User: The surface this nanobody covers is a patch of strands and short loops, mixing hydrophobic and acidic side chains, on sporulation protein YqfC from Candidatus Faecivivens.

Target: MAKKSNGFWDELKISMTAPFQVWENGVIYTERCSAVLDIGEGYLRFKLGKIPCTIWGSGLEILSYQDNRLLARGEVERIDFG

Starting nanobody: QVQLVETGGGLVQAGGSLRLSCAASGRMSDLNLIAWFRQAPGTEREFVALIILTDITRYADSVKGRFVISRDNDKNMAYLQMNSLKSEDTAIYYCGASSTVRSRGLGRESAYDYWGQGTQVTVSS

Computed backbone of the complex, before any changes:
């Protein structure tokens, strides 16, 4: 059974289709934001499910947060998980 | 359109406590940033405390440990519990709010789109 091959591609597919989006126009969107942890100089910290996530950048701004939906914008420079 | 109204100010002796209230006319849950500022005569409006979303709070160093900001979205209210009051806390206190939250400048008036009329707090020695 090619479960190993399917698991590899499933892992890539899951990673490539994760519900966290960053658009070239600076929009940041996810429907899996379980908590917003902080926003400060050059960063926005939140939880994607159970995983802490930090967006580093400039001009970051939370536009809305409701029902696990985080909408933000800014010039994203780096994204850290964990 | 959101209107904010502060209540709870008054005259209090040093060491005493007051609780300020900020009532919103619209849905408080749409206000992701709420803050209290104060202004003494002859000074600029200065930051006191803020709450981002439901539970991320920040305080000016001068009030840390004495003041507590909170909000109750079901009642469309935000609060400032002021304890261990000092004469230097005498000021007009203003409630400010914004639907969005910038990552910088939250201690500045320009970060807030809506303001109340203010409520006077006077601390006597």
């Amino acid at each position: 059974m090619a479960k190993k091959s399917n698991g590899f591609w499933d892992e890539l597919k899951i990673s490539m289709t994760a519900p966290f989006q960053v658009w070239e126009n600076g929009v940041i969107y996810t429907e899996r934001c379980s908590a917003v942890l902080d926003i400060g100089e050059g960063y926005l910290r939140f939880k994607l499910g159970k995983i802490p996530c930090t967006i580093w950048g400039s001009g970051l701004e939370i536009l809305s947060y409701q029902d696990n939906r985080l909408l933000a914008r800014g010039e994203v420079e780096r994204i850290d998980f964990g | 359109q959101v209107q904010l109204v502060e209540t709870g100010g008054g005259l209090v002796q040093a060491g005493g406590s007051l609780r300020l209230s900020c009532a919103a006319s619209g849905r408080m849950s749409d206000l992701n940033l709420i803050a209290w500022f104060r202004q003494a005569p002859g000074t600029e409006r200065e930051f006191v405390a803020l709450i981002i979303l439901t539970d991320i709070t920040r305080y000016a160093d001068s009030v840390k440990g004495r003041f507590v900001i909170s909000r109750d979205n079901d009642k469309n209210m935000a609060y400032l519990q002021m304890n261990s009051l000092k004469s230097e806390d005498t000021a007009i206190y203003y409630c400010g709010a914004s639907s969005t939250v910038r990552s910088r400048g939250l201690g500045r008036e320009s970060a807030y789109d809506y303001w109340g009329q203010g409520t006077q707090v006077t601390v006597s020695s």

How do they meet?

Advisor: All the structures and effects described here are computed, not measured. The binder's CDR2 lies against target Val36 to Ile39 and Tyr65, while CDR3 runs along target Leu60 to Leu63 and reaches Glu41. Numbering is sequential along each chain, not an antibody scheme, and residues are the binder's unless marked as the target's.

User: Would you expect N32D/R102Y/R104Q to loosen the binder's hold?

Advisor: Yes, the predicted hold is far looser, with no reliable pose. CDR3's Arg102 and Arg104 originally rest against target Glu61 and Glu41, and CDR1's Asn32 grazes target Leu63 to Tyr65. Removing positive charges and adding a negative one plausibly suits this acidic surface badly.

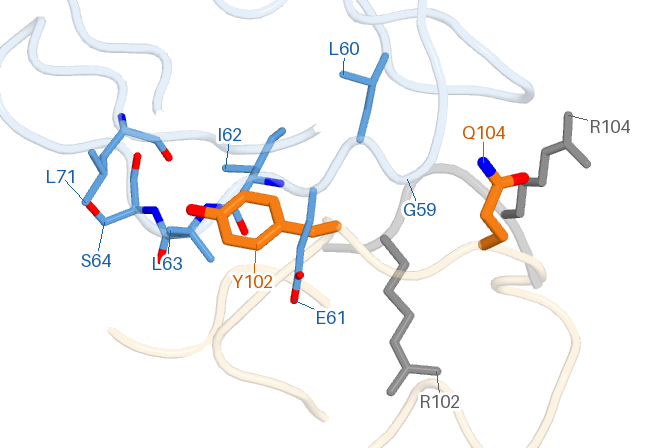
R102Y/R104Q overlaid on the earlier pose near target Leu60 to Ser64, with old side chains gray, new ones orange and target residues blue. Each close-up shows one of several predicted models, with close polar atoms joined by dashes; a bond that most other predictions lack is treated as absent in the text.

User: Does R58A/V101Y/S103R improve affinity?

Advisor: No, predicted affinity drops sharply, and the placement is uncertain. Alanine cannot keep CDR2 Arg58's salt bridge to target Asp38. In CDR3, Val101 and Ser103 hydrogen-bond backbone to backbone with target Ile62 and Leu60, so larger residues may not fit.

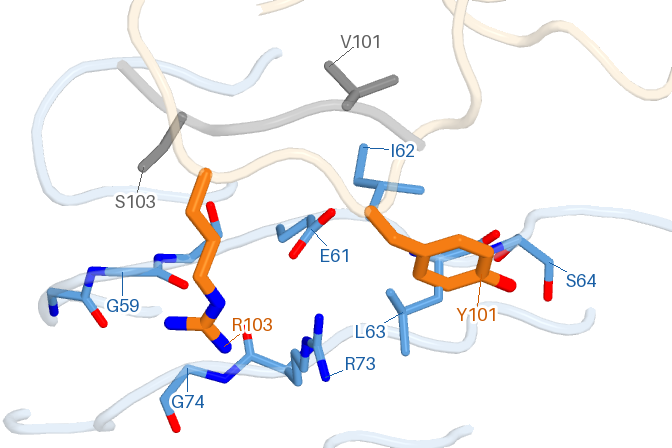
V101Y/S103R overlaid on the earlier pose near target Ser58 to Ser64.

User: What does L53V/R58K/T100I do to affinity?

Advisor: Nothing meaningful in the prediction, so the starting design stays. CDR2's Val53 still meets target Val36 and Tyr65. Lys58 keeps the salt bridge but loses the hydrogen bond to target Ile39's backbone. CDR3's Ile100 touches target Glu61 and Leu63 without threonine's hydrogen bond to Glu61.

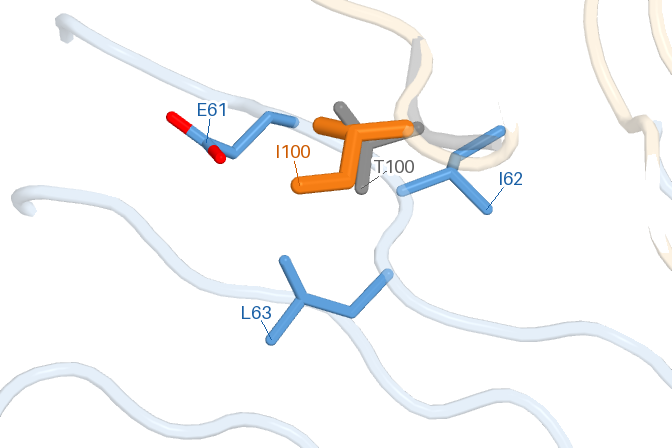
T100I beside target Glu61, Ile62 and Leu63.

User: Would R58I/R102Q/S103R loosen the hold?

Advisor: Yes, greatly in the prediction, which settles on no clear pose. The positive charges facing target Asp38 and Glu61 disappear, and arginine may crowd Ser103's place against target Ile39 and Leu60. Any of these could be responsible.

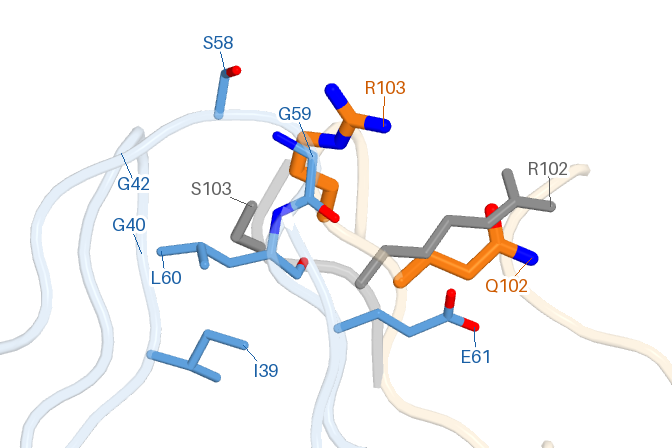
R102Q/S103R overlaid on the earlier pose near target Ile39, Leu60 and Glu61.

User: Can you tell me whether N32L/D55S/S99T improves affinity?

Advisor: Yes, predicted affinity improves, making this the best design so far. Where Asn32 only grazes the target, Leu32 nestles against target Ile62 and Ser64. Position 55 in CDR2 still makes no lasting contact, and 99 in CDR3 still brushes target Leu63. Added hydrophobic contact is a likely reason, though no substitution is tested alone.

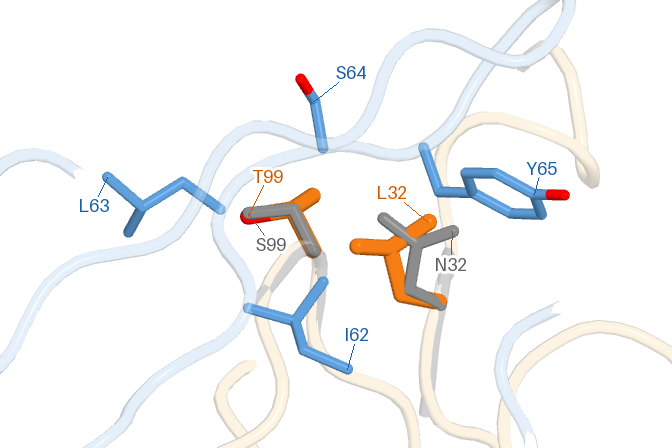
N32L/S99T beside target Ile62 to Tyr65.

User: What does I56V/V101P/S103G do?

Advisor: It lowers predicted affinity steeply and leaves the pose unresolved. Valine shortens CDR2's Ile56, which lies on target Val36 and Leu37. Proline has no backbone NH to offer target Ile62, and glycine lacks the hydroxyl Ser103 can offer target Leu60's backbone.

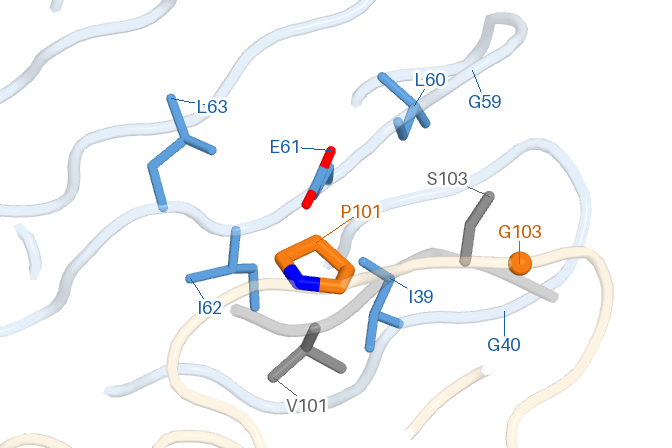
V101P/S103G overlaid on the earlier pose near target Ile39 and Leu60 to Leu63.

User: Would you expect R58K/T100I/E109P to loosen the hold?

Advisor: No, the predicted hold tightens, and this becomes the best design so far. Lys58 keeps both of arginine's links, to target Asp38 and Ile39. Ile100 gives up target Glu61 but stays on Leu63, while Val101 gains target Ile39 and Ser103 gains target Gly40. Position 109 in CDR3 has no stable contact either way. R58K/T100I is neutral earlier, alongside L53V, so proline may help by stiffening the loop, but the backgrounds differ too.

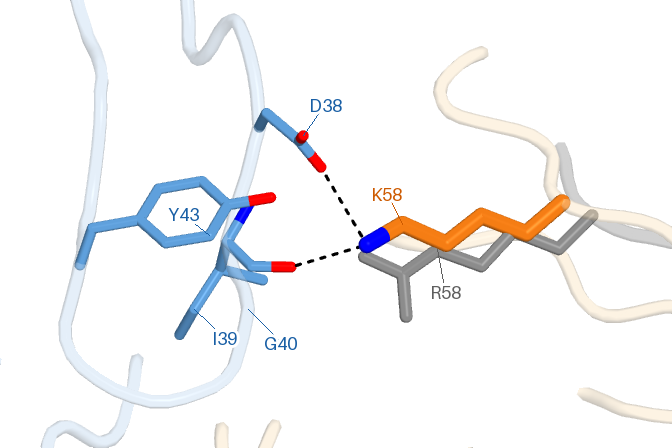
R58K beside target Asp38, Ile39, Gly40 and Tyr43.

User: Does I56M improve affinity?

Advisor: No, predicted affinity drops. Methionine keeps isoleucine's contacts with target Val36 and Leu37 and adds Asp38, so lost contact is not the explanation. A rigid, branched side chain may simply fit this strand better.

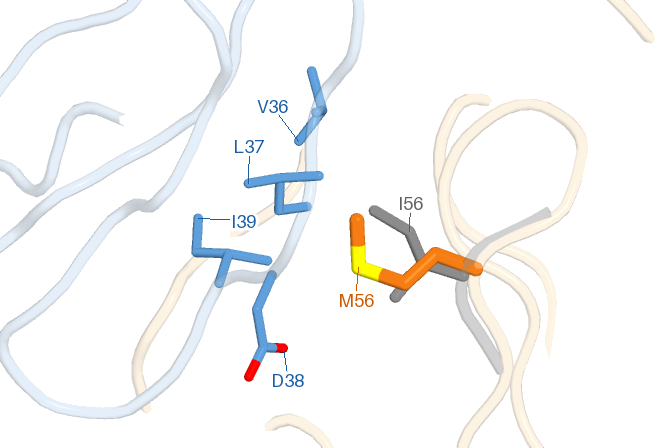
I56M beside target Val36 to Ile39.

User: What does S103K do to affinity?

Advisor: It lowers it greatly in the prediction. Serine tucks against target Ile39, Gly40 and Leu60, hydrogen-bonding to the backbones of Glu41 and Leu60. Lysine shifts to target Gly59 and Glu61. Arg102 also loses target Glu61, and Arg104 loses a salt bridge to target Glu41. The site appears too tight for a long side chain.

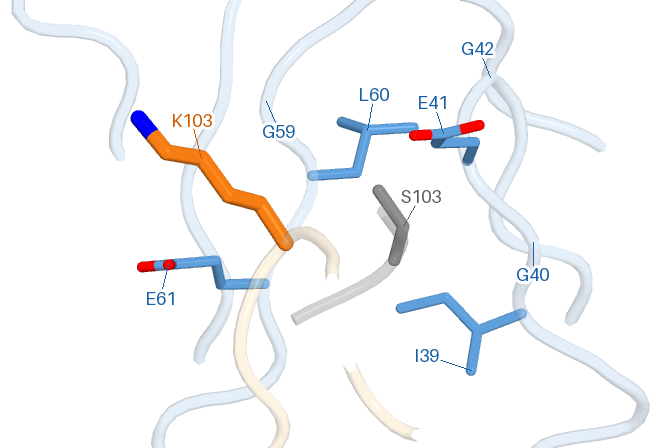
S103K among target Ile39 to Gly42 and Gly59 to Glu61.

User: Would L32V/K58H/I100W loosen the hold?

Advisor: Yes, it is predicted to be much looser, with no trustworthy pose. Valine may fall short of Leu32's contacts with target Ile62 and Leu63. Histidine, short and mostly neutral, is a poor stand-in for lysine at target Asp38, and tryptophan may crowd target Leu63.

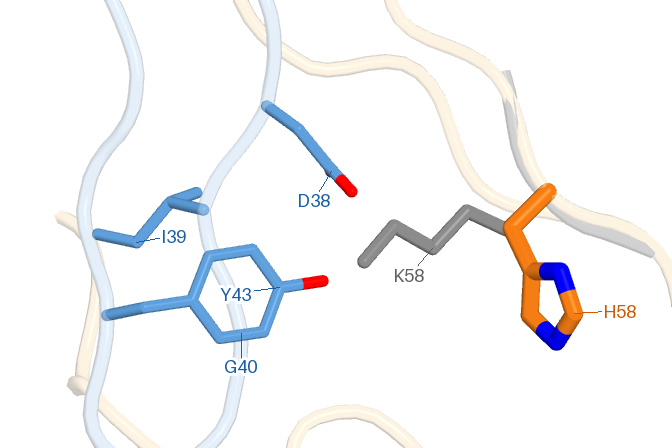
K58H overlaid on the earlier pose near target Asp38, Ile39 and Tyr43.

User: Can you tell me whether L106W improves affinity?

Advisor: No, predicted affinity falls a long way. CDR3's Leu106 only skims target Ile39, whereas tryptophan presses on Ile39 and Gly40. Arg102 gains a salt bridge to target Glu61, but Lys58's bond to target Ile39, Ser103's contact with target Gly40 and Arg104's salt bridge all go. The ring seems to displace more useful neighbours.

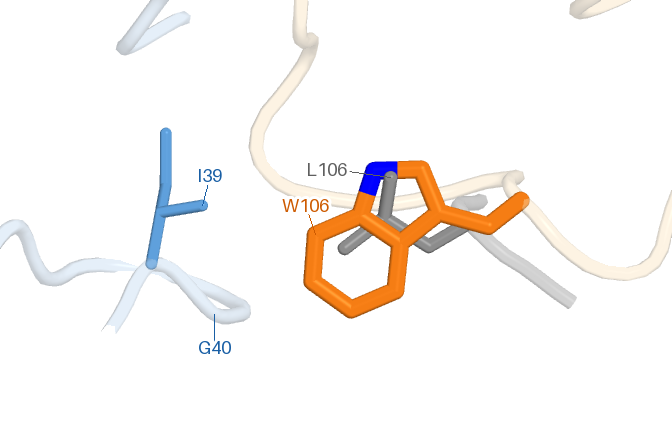
L106W beside target Ile39 and Gly40.

User: What does L53M/R102L/S103L do?

Advisor: It lowers predicted affinity severely, and the pose is in doubt. Methionine replaces the leucine on target Val36 and Tyr65, position 102 loses its charge beside target Glu61, and Ser103's snug site receives a bulkier residue with no hydroxyl. Their separate effects are unknown.

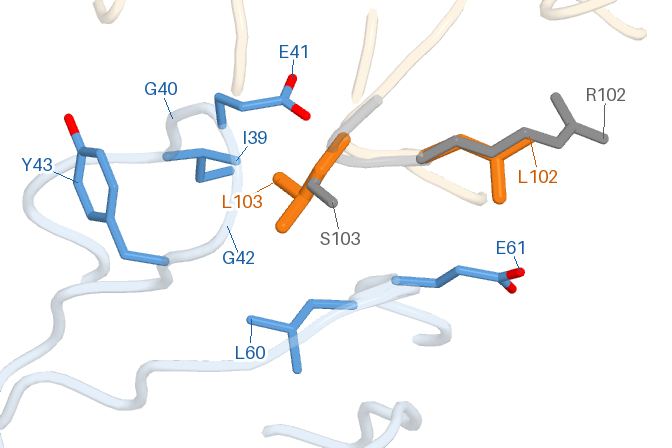
R102L/S103L near target Ile39 to Tyr43, Leu60 and Glu61.

User: Would you expect R102H to loosen the hold?

Advisor: Yes, the predicted hold loosens. Histidine hydrogen-bonds to target Glu61, where arginine lies against it, and Ile100 now touches that glutamate too. The new bond perhaps fails to repay the loss of a full positive charge.

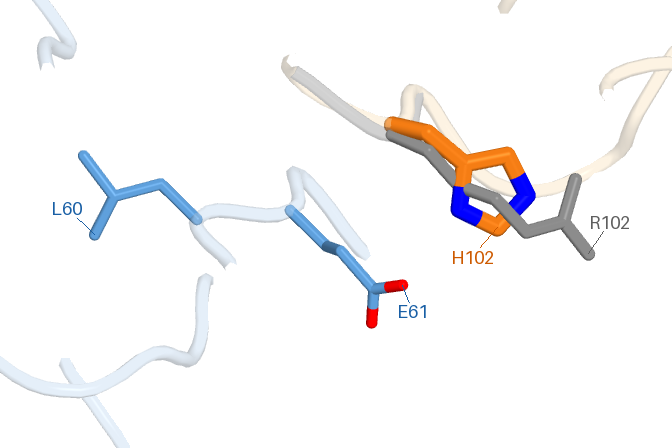
R102H beside target Leu60 and Glu61.

User: Does L32N/L53A/I56L improve affinity?

Advisor: No, predicted affinity is far lower. Asn32 is back to grazing the target, Ala53 offers target Val36 and Tyr65 less surface, and Leu56 slides from target Val36 toward Asp38. CDR2's Ile52 also loses target Ile39. Thinner hydrophobic contact probably outweighs Arg102's new salt bridge to target Glu61.

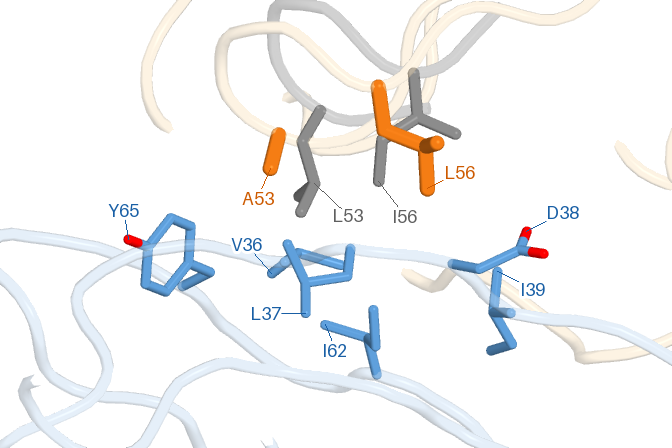
L53A/I56L near target Val36 to Ile39, Ile62 and Tyr65.

User: What does G107Y do to affinity?

Advisor: It raises predicted affinity, so this candidate is now the best design so far. Neither residue at this CDR3 position stays in touch with the target, and Arg104 loses its salt bridge to target Glu41, so contacts do not explain the gain. Replacing glycine may steady the loop.

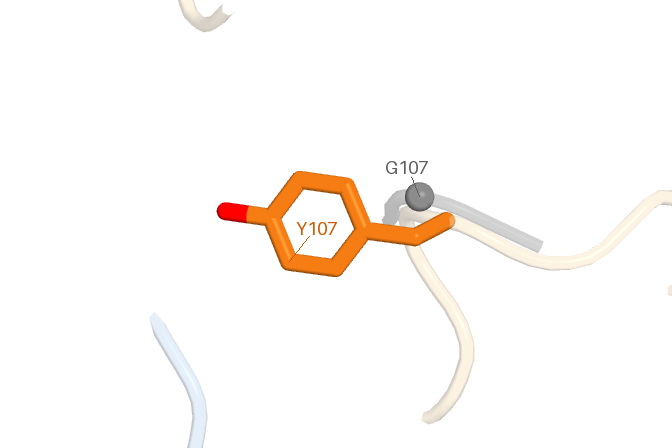
G107Y, with no target residue close enough to draw.

User: Would K58R/I100P/V101E loosen the hold?

Advisor: Yes, drastically in the prediction, with no dependable pose. Arginine already pairs with target Asp38 in earlier designs, so suspicion falls on CDR3. Proline may distort the backbone beside target Leu63, and glutamate puts a charge where Val101 meets target Ile39 and Ile62.

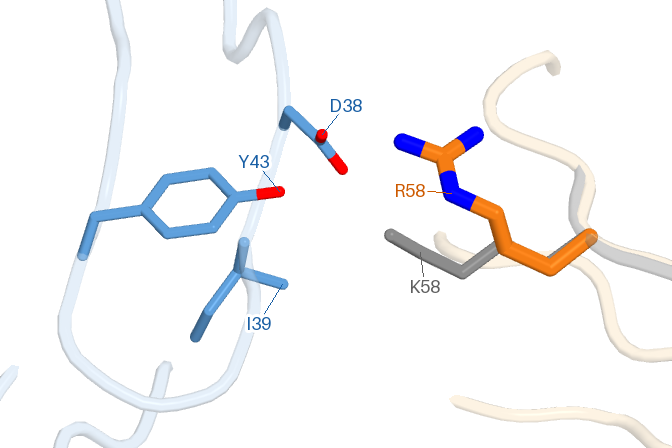
K58R overlaid on the earlier pose near target Asp38, Ile39 and Tyr43.

User: Can you tell me whether K58R/I100T/P109E improves affinity?

Advisor: No, predicted affinity drops on restoring these starting residues. Arg58 keeps lysine's links, Thr100 regains its hydrogen bond to target Glu61, and Glu109 stays clear of the target. Ser103 recovers a backbone bond to target Glu41 but loses Gly40, and Val101 loses target Ile39. This suggests the replaced trio collectively seats CDR3 more closely.

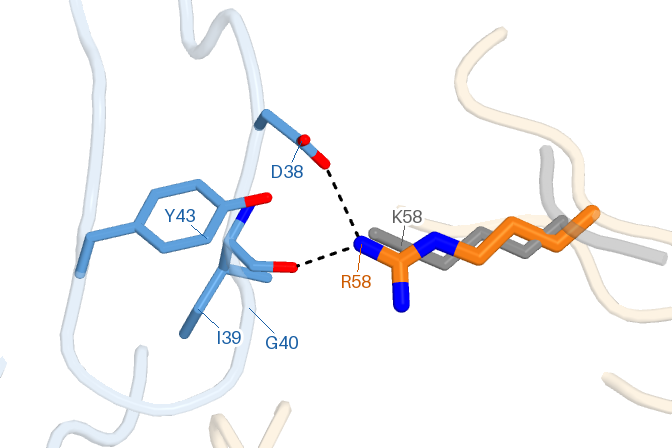
K58R beside target Asp38, Ile39, Gly40 and Tyr43.

User: What does R102K do?

Advisor: Predicted affinity holds steady, and Arg102 stays. Lysine lies against target Glu61 just as arginine does. Given histidine's result, a long, positive side chain seems to be what counts.

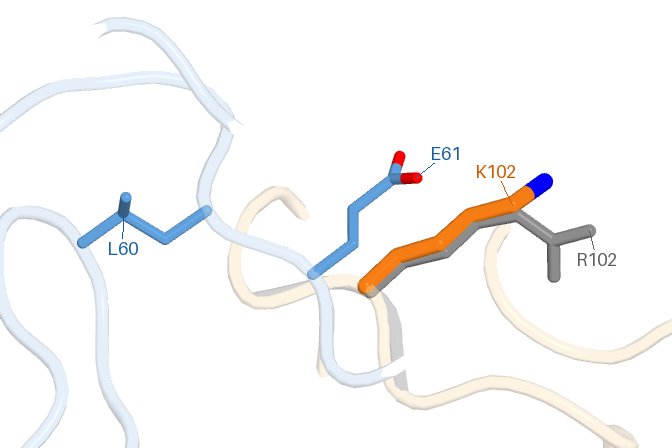
R102K beside target Leu60 and Glu61.

User: Would you expect T99Y/V101L/S103Y to loosen the hold?

Advisor: Yes, the predicted hold is far weaker and the placement unreliable. Thr99 only brushes target Leu63, but Val101 and Ser103 sit close against target Ile39, Leu60 and Ile62. Enlarging them probably pushes the paired backbones apart.

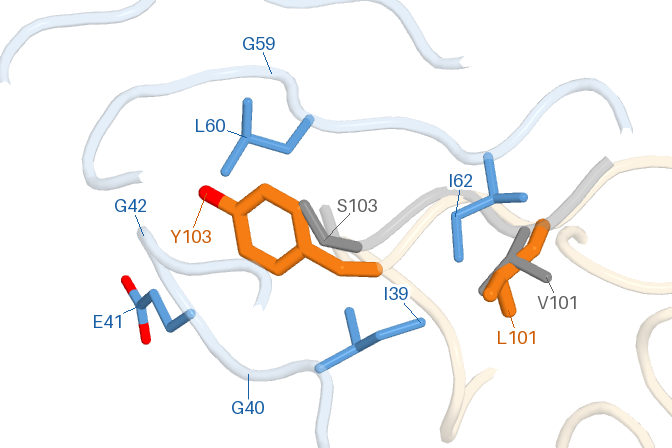
V101L/S103Y near target Ile39 to Gly42, Leu60 and Ile62.

User: Which design comes out best, and what does this target want?

Advisor: The best carries N32L/D55S/R58K/S99T/T100I/G107Y/E109P. It is predicted to bind far better than the start, with a confidently modelled interface.

Final nanobody: QVQLVETGGGLVQAGGSLRLSCAASGRMSDLLLIAWFRQAPGTEREFVALIILTSITKYADSVKGRFVISRDNDKNMAYLQMNSLKSEDTAIYYCGASTIVRSRGLYRPSAYDYWGQGTQVTVSS

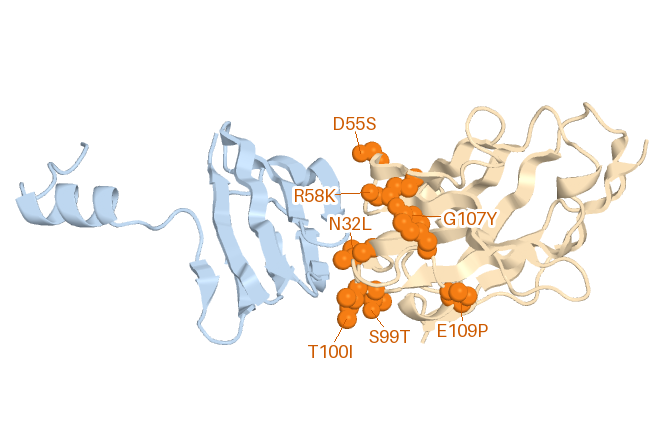
The final complex, target pale blue and binder pale orange, with side chains that differ from the start as orange spheres.

The predictions favor a CDR3 whose backbone pairs with target Leu60 and Ile62, using a small serine at 103 and a compact valine at 101. Around it they favor hydrophobic side chains: Leu32 on target Ile62, Ile52 on target Ile39, Leu53 on target Val36 and Tyr65, Ile56 on target Val36 and Leu37, and Ile100 on target Leu63. Positions 58 and 102 suit long, positive residues facing target Asp38 and Glu61. Away from the interface, Tyr107 helps and Pro109 may, perhaps by shaping the loop.

The predictions disfavor lysine at 103, tryptophan at 106, methionine at 56 and histidine at 102. Combined substitutions also warn, less directly, against other replacements at 101 and 103, proline at 100 and loss of the charge at 58. An added contact offers little if it unseats those around it.